# Fitting an antibody to a thioesterase surface

How can a binder cover a greasy patch while also satisfying the charges around it? This site on a bacterial thioesterase domain-containing protein poses that problem, with nonpolar helical surface beside an acidic loop and strands bearing arginine and histidine.

Target sequence: MNANEMGKGTLLEVLGIEITEIGHGRVVATMPVDHRTHQPFGLLHGGASVALAETVASLGAYALVDQDTESVAGLEINANHVRPVRSGTVTATGTVLHRGRTTMVWDIRIVDDQQRLVCVSRCTIAIIKKS

Starting antibody Fv: VH: QVQLQQSGPGLVKPSGTLSLTCAVSGASASVGGILSWVRQSPGRGLEWIGGIIIKLSTNYSPSLKSRVTMSVDQPKNQFSLHLTSVTAADTAVYYCARFTSSGEYWGQGTLVTVSS VL: DIQLTQSPSSLSVSVGDRVTITCRASQAIDNVLAWYQQKPGKAPKLLLYAASLLQSGVPSRFSGSGSGTDFTLTISSLQPEDFATYYCQHQYSTYFFGGGTKVEIK

Here is the predicted structure of the unmutated complex.
Amino acid sequence: MNANEMGKGTLLEVLGIEITEIGHGRVVATMPVDHRTHQPFGLLHGGASVALAETVASLGAYALVDQDTESVAGLEINANHVRPVRSGTVTATGTVLHRGRTTMVWDIRIVDDQQRLVCVSRCTIAIIKKS
Amino acid sequence: QVQLQQSGPGLVKPSGTLSLTCAVSGASASVGGILSWVRQSPGRGLEWIGGIIIKLSTNYSPSLKSRVTMSVDQPKNQFSLHLTSVTAADTAVYYCARFTSSGEYWGQGTLVTVSS
Amino acid sequence: DIQLTQSPSSLSVSVGDRVTITCRASQAIDNVLAWYQQKPGKAPKLLLYAASLLQSGVPSRFSGSGSGTDFTLTISSLQPEDFATYYCQHQYSTYFFGGGTKVEIK
Repeated sequence: MNANEMGKGTLLEVLGIEITEIGHGRVVATMPVDHRTHQPFGLLHGGASVALAETVASLGAYALVDQDTESVAGLEINANHVRPVRSGTVTATGTVLHRGRTTMVWDIRIVDDQQRLVCVSRCTIAIIKKS
Repeated sequence: QVQLQQSGPGLVKPSGTLSLTCAVSGASASVGGILSWVRQSPGRGLEWIGGIIIKLSTNYSPSLKSRVTMSVDQPKNQFSLHLTSVTAADTAVYYCARFTSSGEYWGQGTLVTVSS
Repeated sequence: DIQLTQSPSSLSVSVGDRVTITCRASQAIDNVLAWYQQKPGKAPKLLLYAASLLQSGVPSRFSGSGSGTDFTLTISSLQPEDFATYYCQHQYSTYFFGGGTKVEIK
């Protein structure tokens, strides 16, 4: 089983999010720009970009923690949408910027098919000890 | 405390299959985190072979991808490496490892020699 | 493939010295670079990931910087246990190690 199999029956499937890489402090994923992710005027929905960014940050943080003793949860996300997109595919790359005892901060950059910046995002992830 | 104990033969014939197992032990240890295999030879230095995050991903070094399989046995708290069609170039010390942001654990290393 | 070139290949230094090791990638790799320490006969030890983040249990005298193609590992005041070989590694598209930098006693 892989991350994309875990995404079946979830928001990831609804939005067409595909995980293409999970490493030690880096995650890459794609999302289509089509009817699944459009806002009412036919542009990529800013909220869909944020869902992609949160997915990338959450999976990356999960990969970094000891899953037996720790879990992760999104605490805060912010984003600036700097380029409209009407079609094609966007790619998110998340990299960890900070790791403390109880939180991580992730940087997420989303680009279009021509590698132009579409969205910049920061996500804070809580690290939660299991009892 | 968490410990990784490697096992498997140290001598493999050319064209054969290299098979190593890494057992994770400790009071509360389980097979979690990023589970990796790394090897080292004088001619090529350190080389990452592959890594597994249970239920999320399995990634292999591109140069070894056609010959390598890694697997996890969660009930036994073990993960394994299989490398097929070995040659003398695969002679190396093989290490298993488990990485998390809160801890890093390595096996003791296994010298595997590929020789007739 | 993205190649990593470490420099210098070896260093002769004294306890207390500030040590700087560089790693240059043949193409930009964002911050996707790790540093490892290895002593003879021992497994490598992860020091830093994401260019600058310390792995748990690594002393604060180790620091890392850089992004893109040029990366630096710094030991602010070398301790006796820091004599070792240091490797960089990227996980941007392949998982290649640099050739290593041996830090040895002067």

Heavy- and light-chain residues carry the prefixes H: and L:, numbered sequentially along each chain; target residues have no prefix. All structures and binding outcomes here are computed, and none has been measured. Each design modifies the running best, initially the starting antibody, and is compared with it.

## Design 1: H:Lys55

Changing H:lysine 55 to methionine, in CDR-H2, is predicted to be very harmful. Lysine lies against Met1 and Met6, while the variant cannot be placed reliably. Methionine keeps a long nonpolar chain, so the charged tip may be what matters.

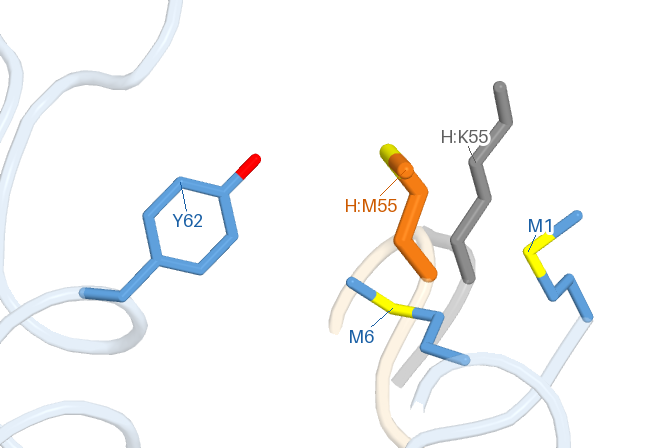
H:lysine 55 to methionine near Met1, Met6 and Tyr62, with the old side chain gray, the new one orange and target residues blue. The close-ups each come from a single predicted structure, whose polar contacts are dashed; the text counts only contacts that most of the models share.

## Design 2: H:Ser101 and L:Tyr92

Combining H:serine 101 to alanine with L:tyrosine 92 to threonine leaves predicted affinity about unchanged. In CDR-H3, alanine keeps the backbone hydrogen bond with Leu64, trading the side-chain bond and Arg99 contact for packing on Leu64. In CDR-L3, threonine still touches Arg26 but loses a backbone hydrogen bond to it. Opposing effects could cancel; neither substitution is kept.

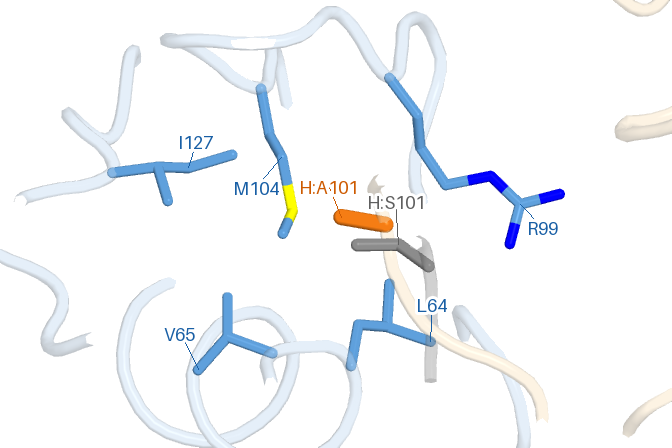
H:serine 101 to alanine near Leu64, Val65 and Arg99.

## Design 3: H:Ser57

Predicted binding is much weaker with H:serine 57 to aspartate. This CDR-H2 serine only grazes Asn2 and Ile22, and the variant's placement is uncertain. A carboxylate may be costly to shield from water beside nonpolar Ile22.

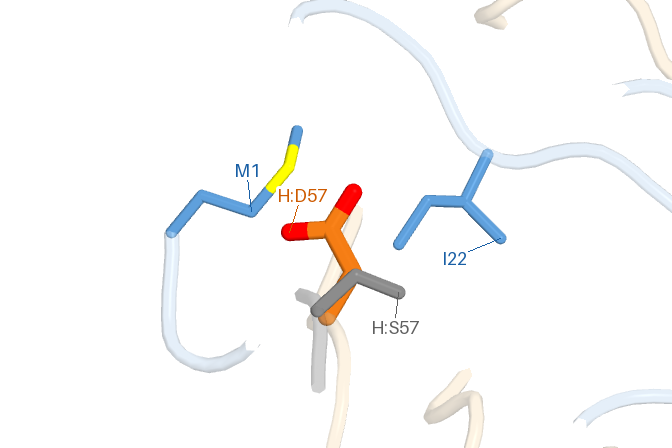
H:serine 57 to aspartate near Met1 and Ile22.

## Design 4: L:Tyr92

With L:tyrosine 92 to asparagine, predicted affinity decreases. Tyrosine rests against Arg26 and hydrogen-bonds to it through the backbone. Asparagine gives no dependable model of the complex, leaving the cause unresolved.

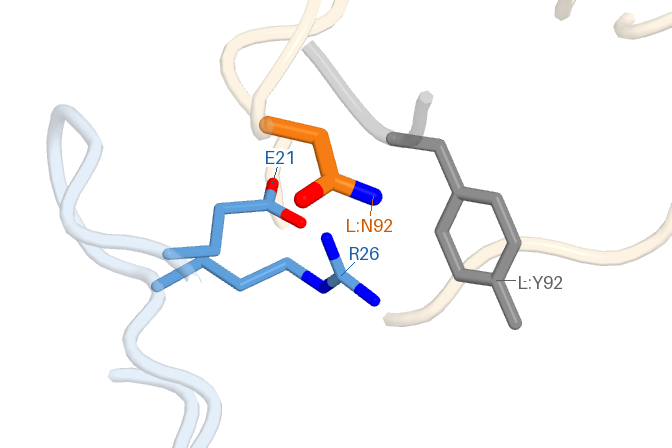
L:tyrosine 92 to asparagine near Glu21 and Arg26, with the variant laid onto the earlier design's pose.

## Design 5: H:Gly32

The substitution H:glycine 32 to glutamate is predicted to be harmful. This CDR-H1 glycine skims Gln67 and Asp68. The variant's position is unreliable, but repulsion from the target's acidic loop is a plausible explanation.

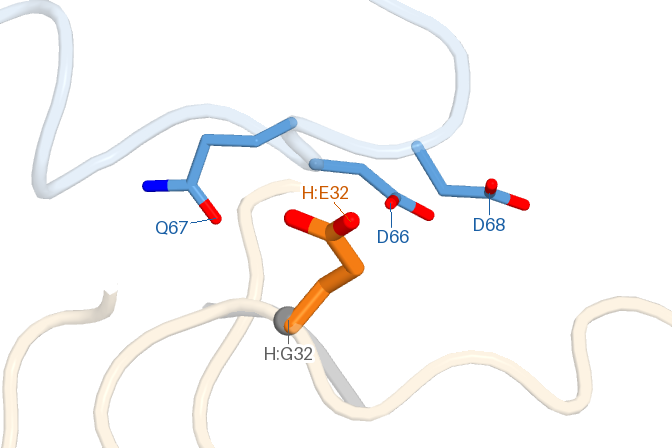
H:glycine 32 to glutamate near Asp66, Gln67 and Asp68.

## Design 6: L:Val32

Changing L:valine 32 to threonine, in CDR-L1, is predicted to be helpful. Both residues pack against Arg26, while contacts elsewhere with Met6 and His24 are lost, so the contacts do not explain the gain. A similarly shaped but more polar side chain may suit a charged neighbor. This becomes the running best.

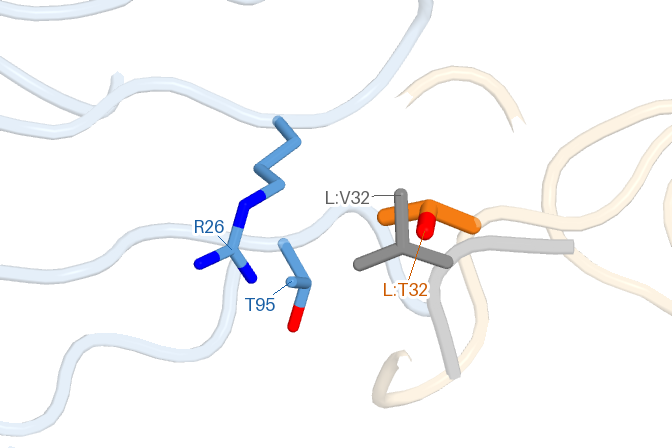
L:valine 32 to threonine near Arg26 and Thr95.

## Design 7: H:Arg98, L:Asn31 and L:Tyr92

Together, H:arginine 98 to histidine, L:asparagine 31 to tyrosine and L:tyrosine 92 to glutamine make predicted binding much weaker. The original residues supply, respectively, a salt bridge with Asp66, a hydrogen bond to the Val96 backbone and a hydrogen bond to Arg26. No trustworthy arrangement emerges. Histidine, shorter and mostly neutral, should replace the salt bridge poorly, but the blame cannot be divided.

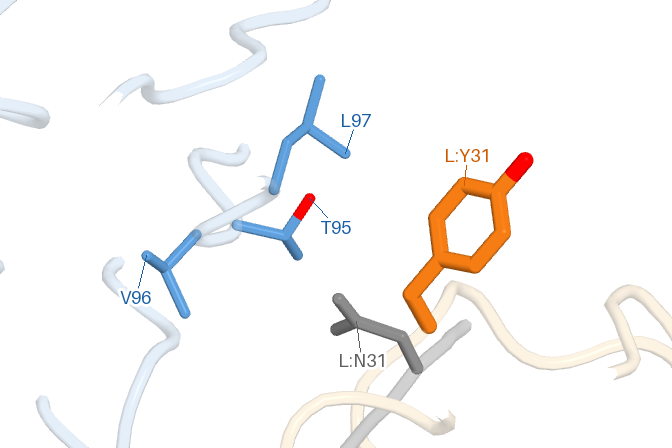
L:asparagine 31 to tyrosine near Thr95, Val96 and Leu97.

## Design 8: H:Gly32 and H:Thr100

Predicted affinity increases with H:glycine 32 to serine plus H:threonine 100 to serine. Where glycine merely brushes Gln67, H:Ser32 hydrogen-bonds to Asp66. In CDR-H3, H:Ser100 exchanges packing on Asp66 for light contact with Leu64 through Asp66. A small hydroxyl donor plausibly suits this acidic loop where glutamate does not, although neither substitution is tested alone. Both enter the running best.

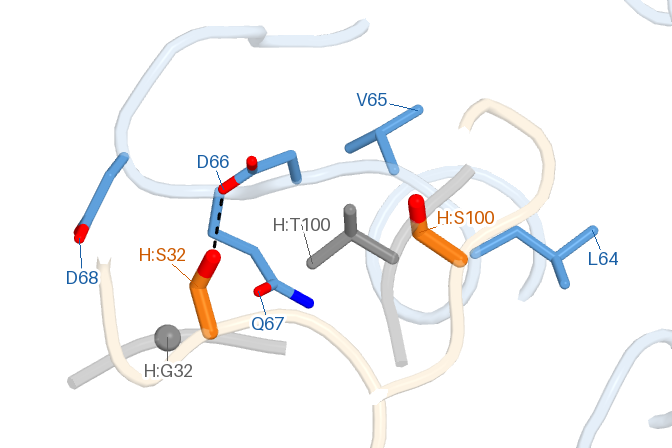
H:threonine 100 to serine and H:glycine 32 to serine beside the stretch from Leu64 to Asp68.

## Design 9: H:Gly33, H:Leu56 and H:Arg98

The combination of H:glycine 33 to asparagine, H:leucine 56 to glutamine and H:arginine 98 to aspartate is predicted to be very harmful. The antibody shifts: H:Asn33 meets Ile22 instead of hydrogen-bonding to Gln67, and the Asp66 salt bridge disappears. H:Leu56 of CDR-H2 nestles among Ala3, Ile22, Leu59, Tyr62 and Ala63, whereas glutamine only grazes Thr20. Any of these losses could contribute.

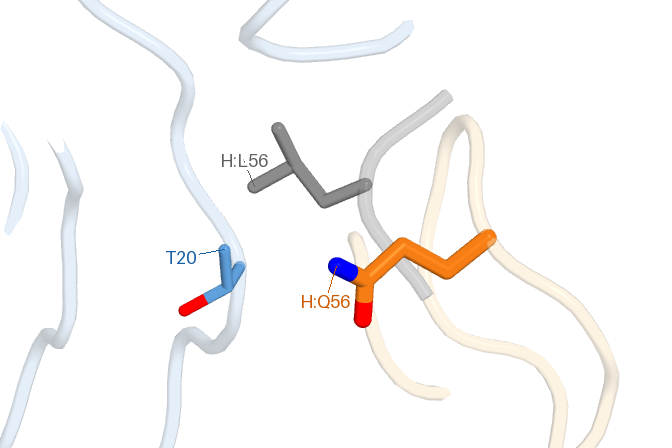
H:leucine 56 to glutamine near Thr20, with the old binder laid onto the new pose.

## Design 10: H:Phe99

With H:phenylalanine 99 to serine, predicted binding is weaker. Phenylalanine has no persistent target contact, and serine just reaches His24. Nearby, H:Ser101 gains a hydrogen bond to Glu70 but stops packing on Arg99. These contacts explain little; the ring may help shape CDR-H3.

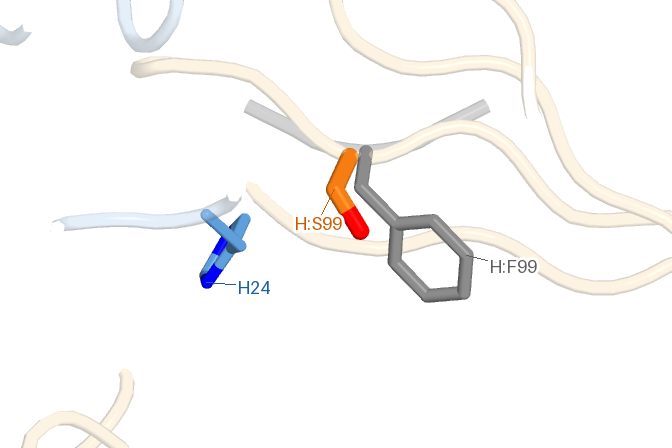
H:phenylalanine 99 to serine near His24.

## Design 11: H:Ser30 and H:Leu56

Pairing H:serine 30 to phenylalanine with H:leucine 56 to phenylalanine sharply decreases predicted affinity. The CDR-H1 serine hydrogen-bonds to Asp68, and leucine fills the nonpolar patch. The variant has no reliable placement. One ring removes a hydroxyl and the other may crowd the patch, but their effects are inseparable here.

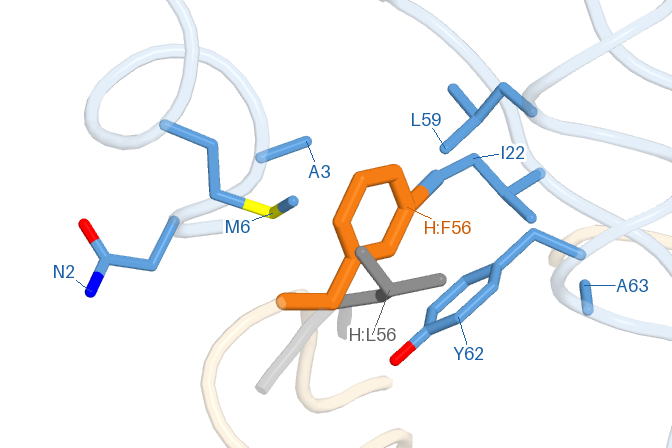
H:leucine 56 to phenylalanine near Ala3, Met6, Ile22, Leu59, Tyr62 and Ala63.

## Design 12: L:Leu53

For L:leucine 53 to methionine, in CDR-L2, predicted binding is much weaker. Packing slides from Val96, Leu97 and His98 to Leu97, His98 and Arg99, and H:Ser101 swaps its hydrogen bond from Arg99 to Glu70. Branched leucine may fit this strand better than flexible methionine, though the contacts hardly explain so large a drop.

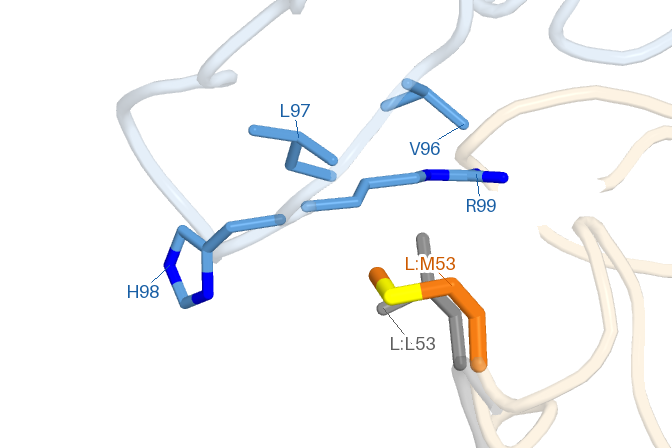
L:leucine 53 to methionine beside Val96, Leu97, His98 and Arg99.

## Design 13: L:Tyr92

Predicted affinity increases with L:tyrosine 92 to phenylalanine. The hydrogen bond to Arg26 goes, but the ring now lies against Glu21, Gly23 and Val28 as well as Arg26. Next door, L:Gln91 gains a backbone hydrogen bond with His24. Removing the hydroxyl may let CDR-L3 settle better. This becomes the running best.

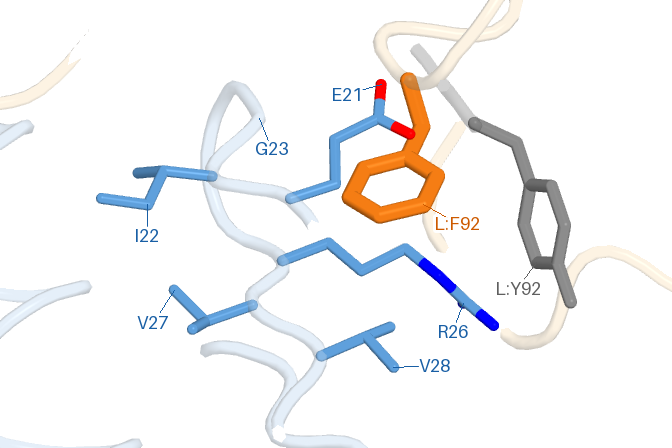
L:tyrosine 92 to phenylalanine near Glu21, Gly23, Arg26 and Val28.

## Design 14: H:Ala29, H:Phe99 and L:Phe92

Making H:alanine 29 to glycine, H:phenylalanine 99 to tyrosine and L:phenylalanine 92 to glycine together is predicted to be helpful. H:Gly29 comes just within reach of Asp68, to which H:Ser30 gains a backbone hydrogen bond. Where phenylalanine only brushes His24 and Leu64, H:Tyr99 packs against both and hydrogen-bonds to Arg99. L:Gly92 gives up the ring's packing, which is evidently dispensable in this combination. The tyrosine is an attractive explanation, but it is not isolated. All three join the running best.

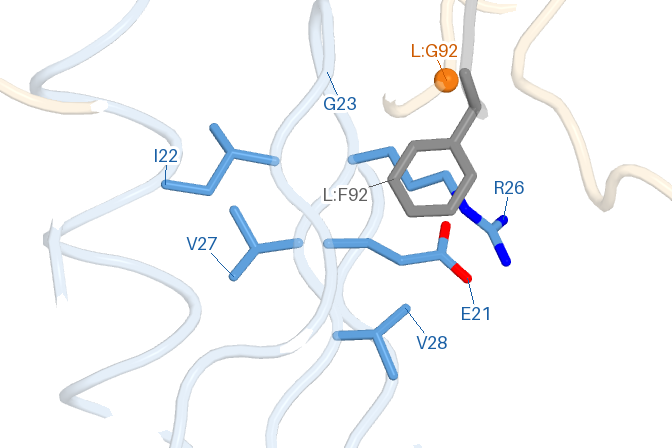
L:phenylalanine 92 to glycine near Glu21, Ile22, Gly23, Arg26 and Val28.

## Design 15: H:Leu56

Changing H:leucine 56 to arginine makes predicted binding much weaker. Leucine contacts Ala3, Met6, Ile22, Leu59, Tyr62 and Ala63 and shares a backbone hydrogen bond with Ala3; arginine retains only Met6. With the glutamine and phenylalanine variants, this suggests that the patch needs a compact, nonpolar side chain.

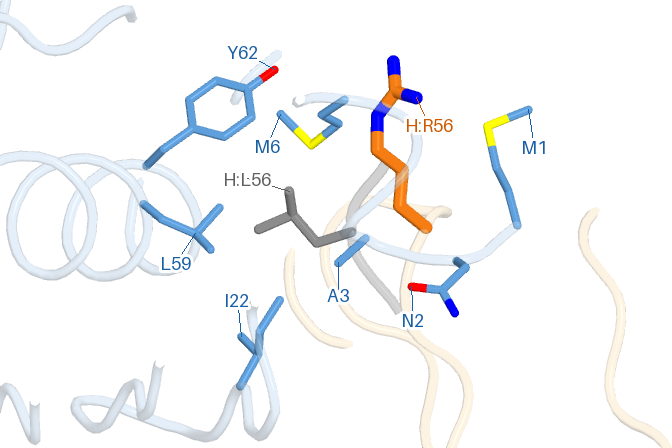
H:leucine 56 to arginine near Ala3, Met6, Ile22, Leu59 and Tyr62.

## What this target wants

The overall best is design 14, with a confidently modelled interface and much stronger predicted binding than the start. It carries H:Gly29, H:Ser32, H:Tyr99, H:Ser100, L:Thr32 and L:Gly92.

Final sequences: VH: QVQLQQSGPGLVKPSGTLSLTCAVSGASGSVSGILSWVRQSPGRGLEWIGGIIIKLSTNYSPSLKSRVTMSVDQPKNQFSLHLTSVTAADTAVYYCARYSSSGEYWGQGTLVTVSS VL: DIQLTQSPSSLSVSVGDRVTITCRASQAIDNTLAWYQQKPGKAPKLLLYAASLLQSGVPSRFSGSGSGTDFTLTISSLQPEDFATYYCQHQGSTYFFGGGTKVEIK

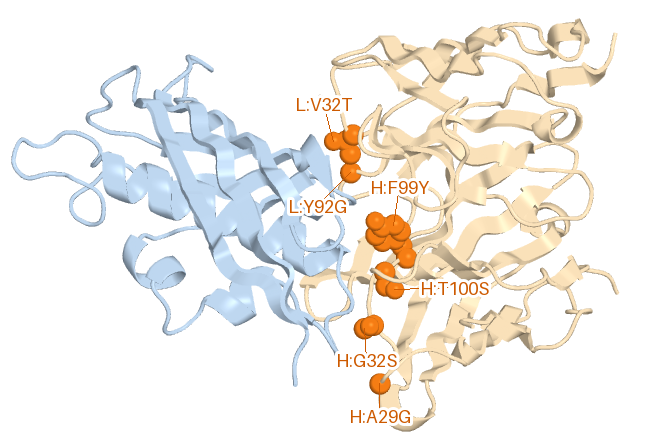
The whole final complex, with the target pale blue, the binder pale orange and side chains that differ from the start as orange spheres.

The predictions favor branched nonpolar anchors: H:Leu56 in the patch around Leu59, Tyr62 and Ala63, and L:Leu53 on the strand from Val96 to His98. They also favor keeping H:Lys55, which hydrogen-bonds to Tyr62 in the final model.

At the acidic loop, the preferred arrangement has small hydrogen-bonding residues, H:Ser30, H:Ser32 and H:Gly33, alongside the salt bridge from H:Arg98 to Asp66. An aromatic ring suits H:99, where tyrosine reaches His24, Leu64 and Arg99. Polar L:Thr32 is favored beside Arg26, while L:92 follows no simple size rule.

The predictions argue against acidic residues at H:32 and H:57, methionine at H:55 or L:53, arginine at H:56, asparagine at L:92 and serine at H:99. Preferences drawn only from combined substitutions remain the least certain.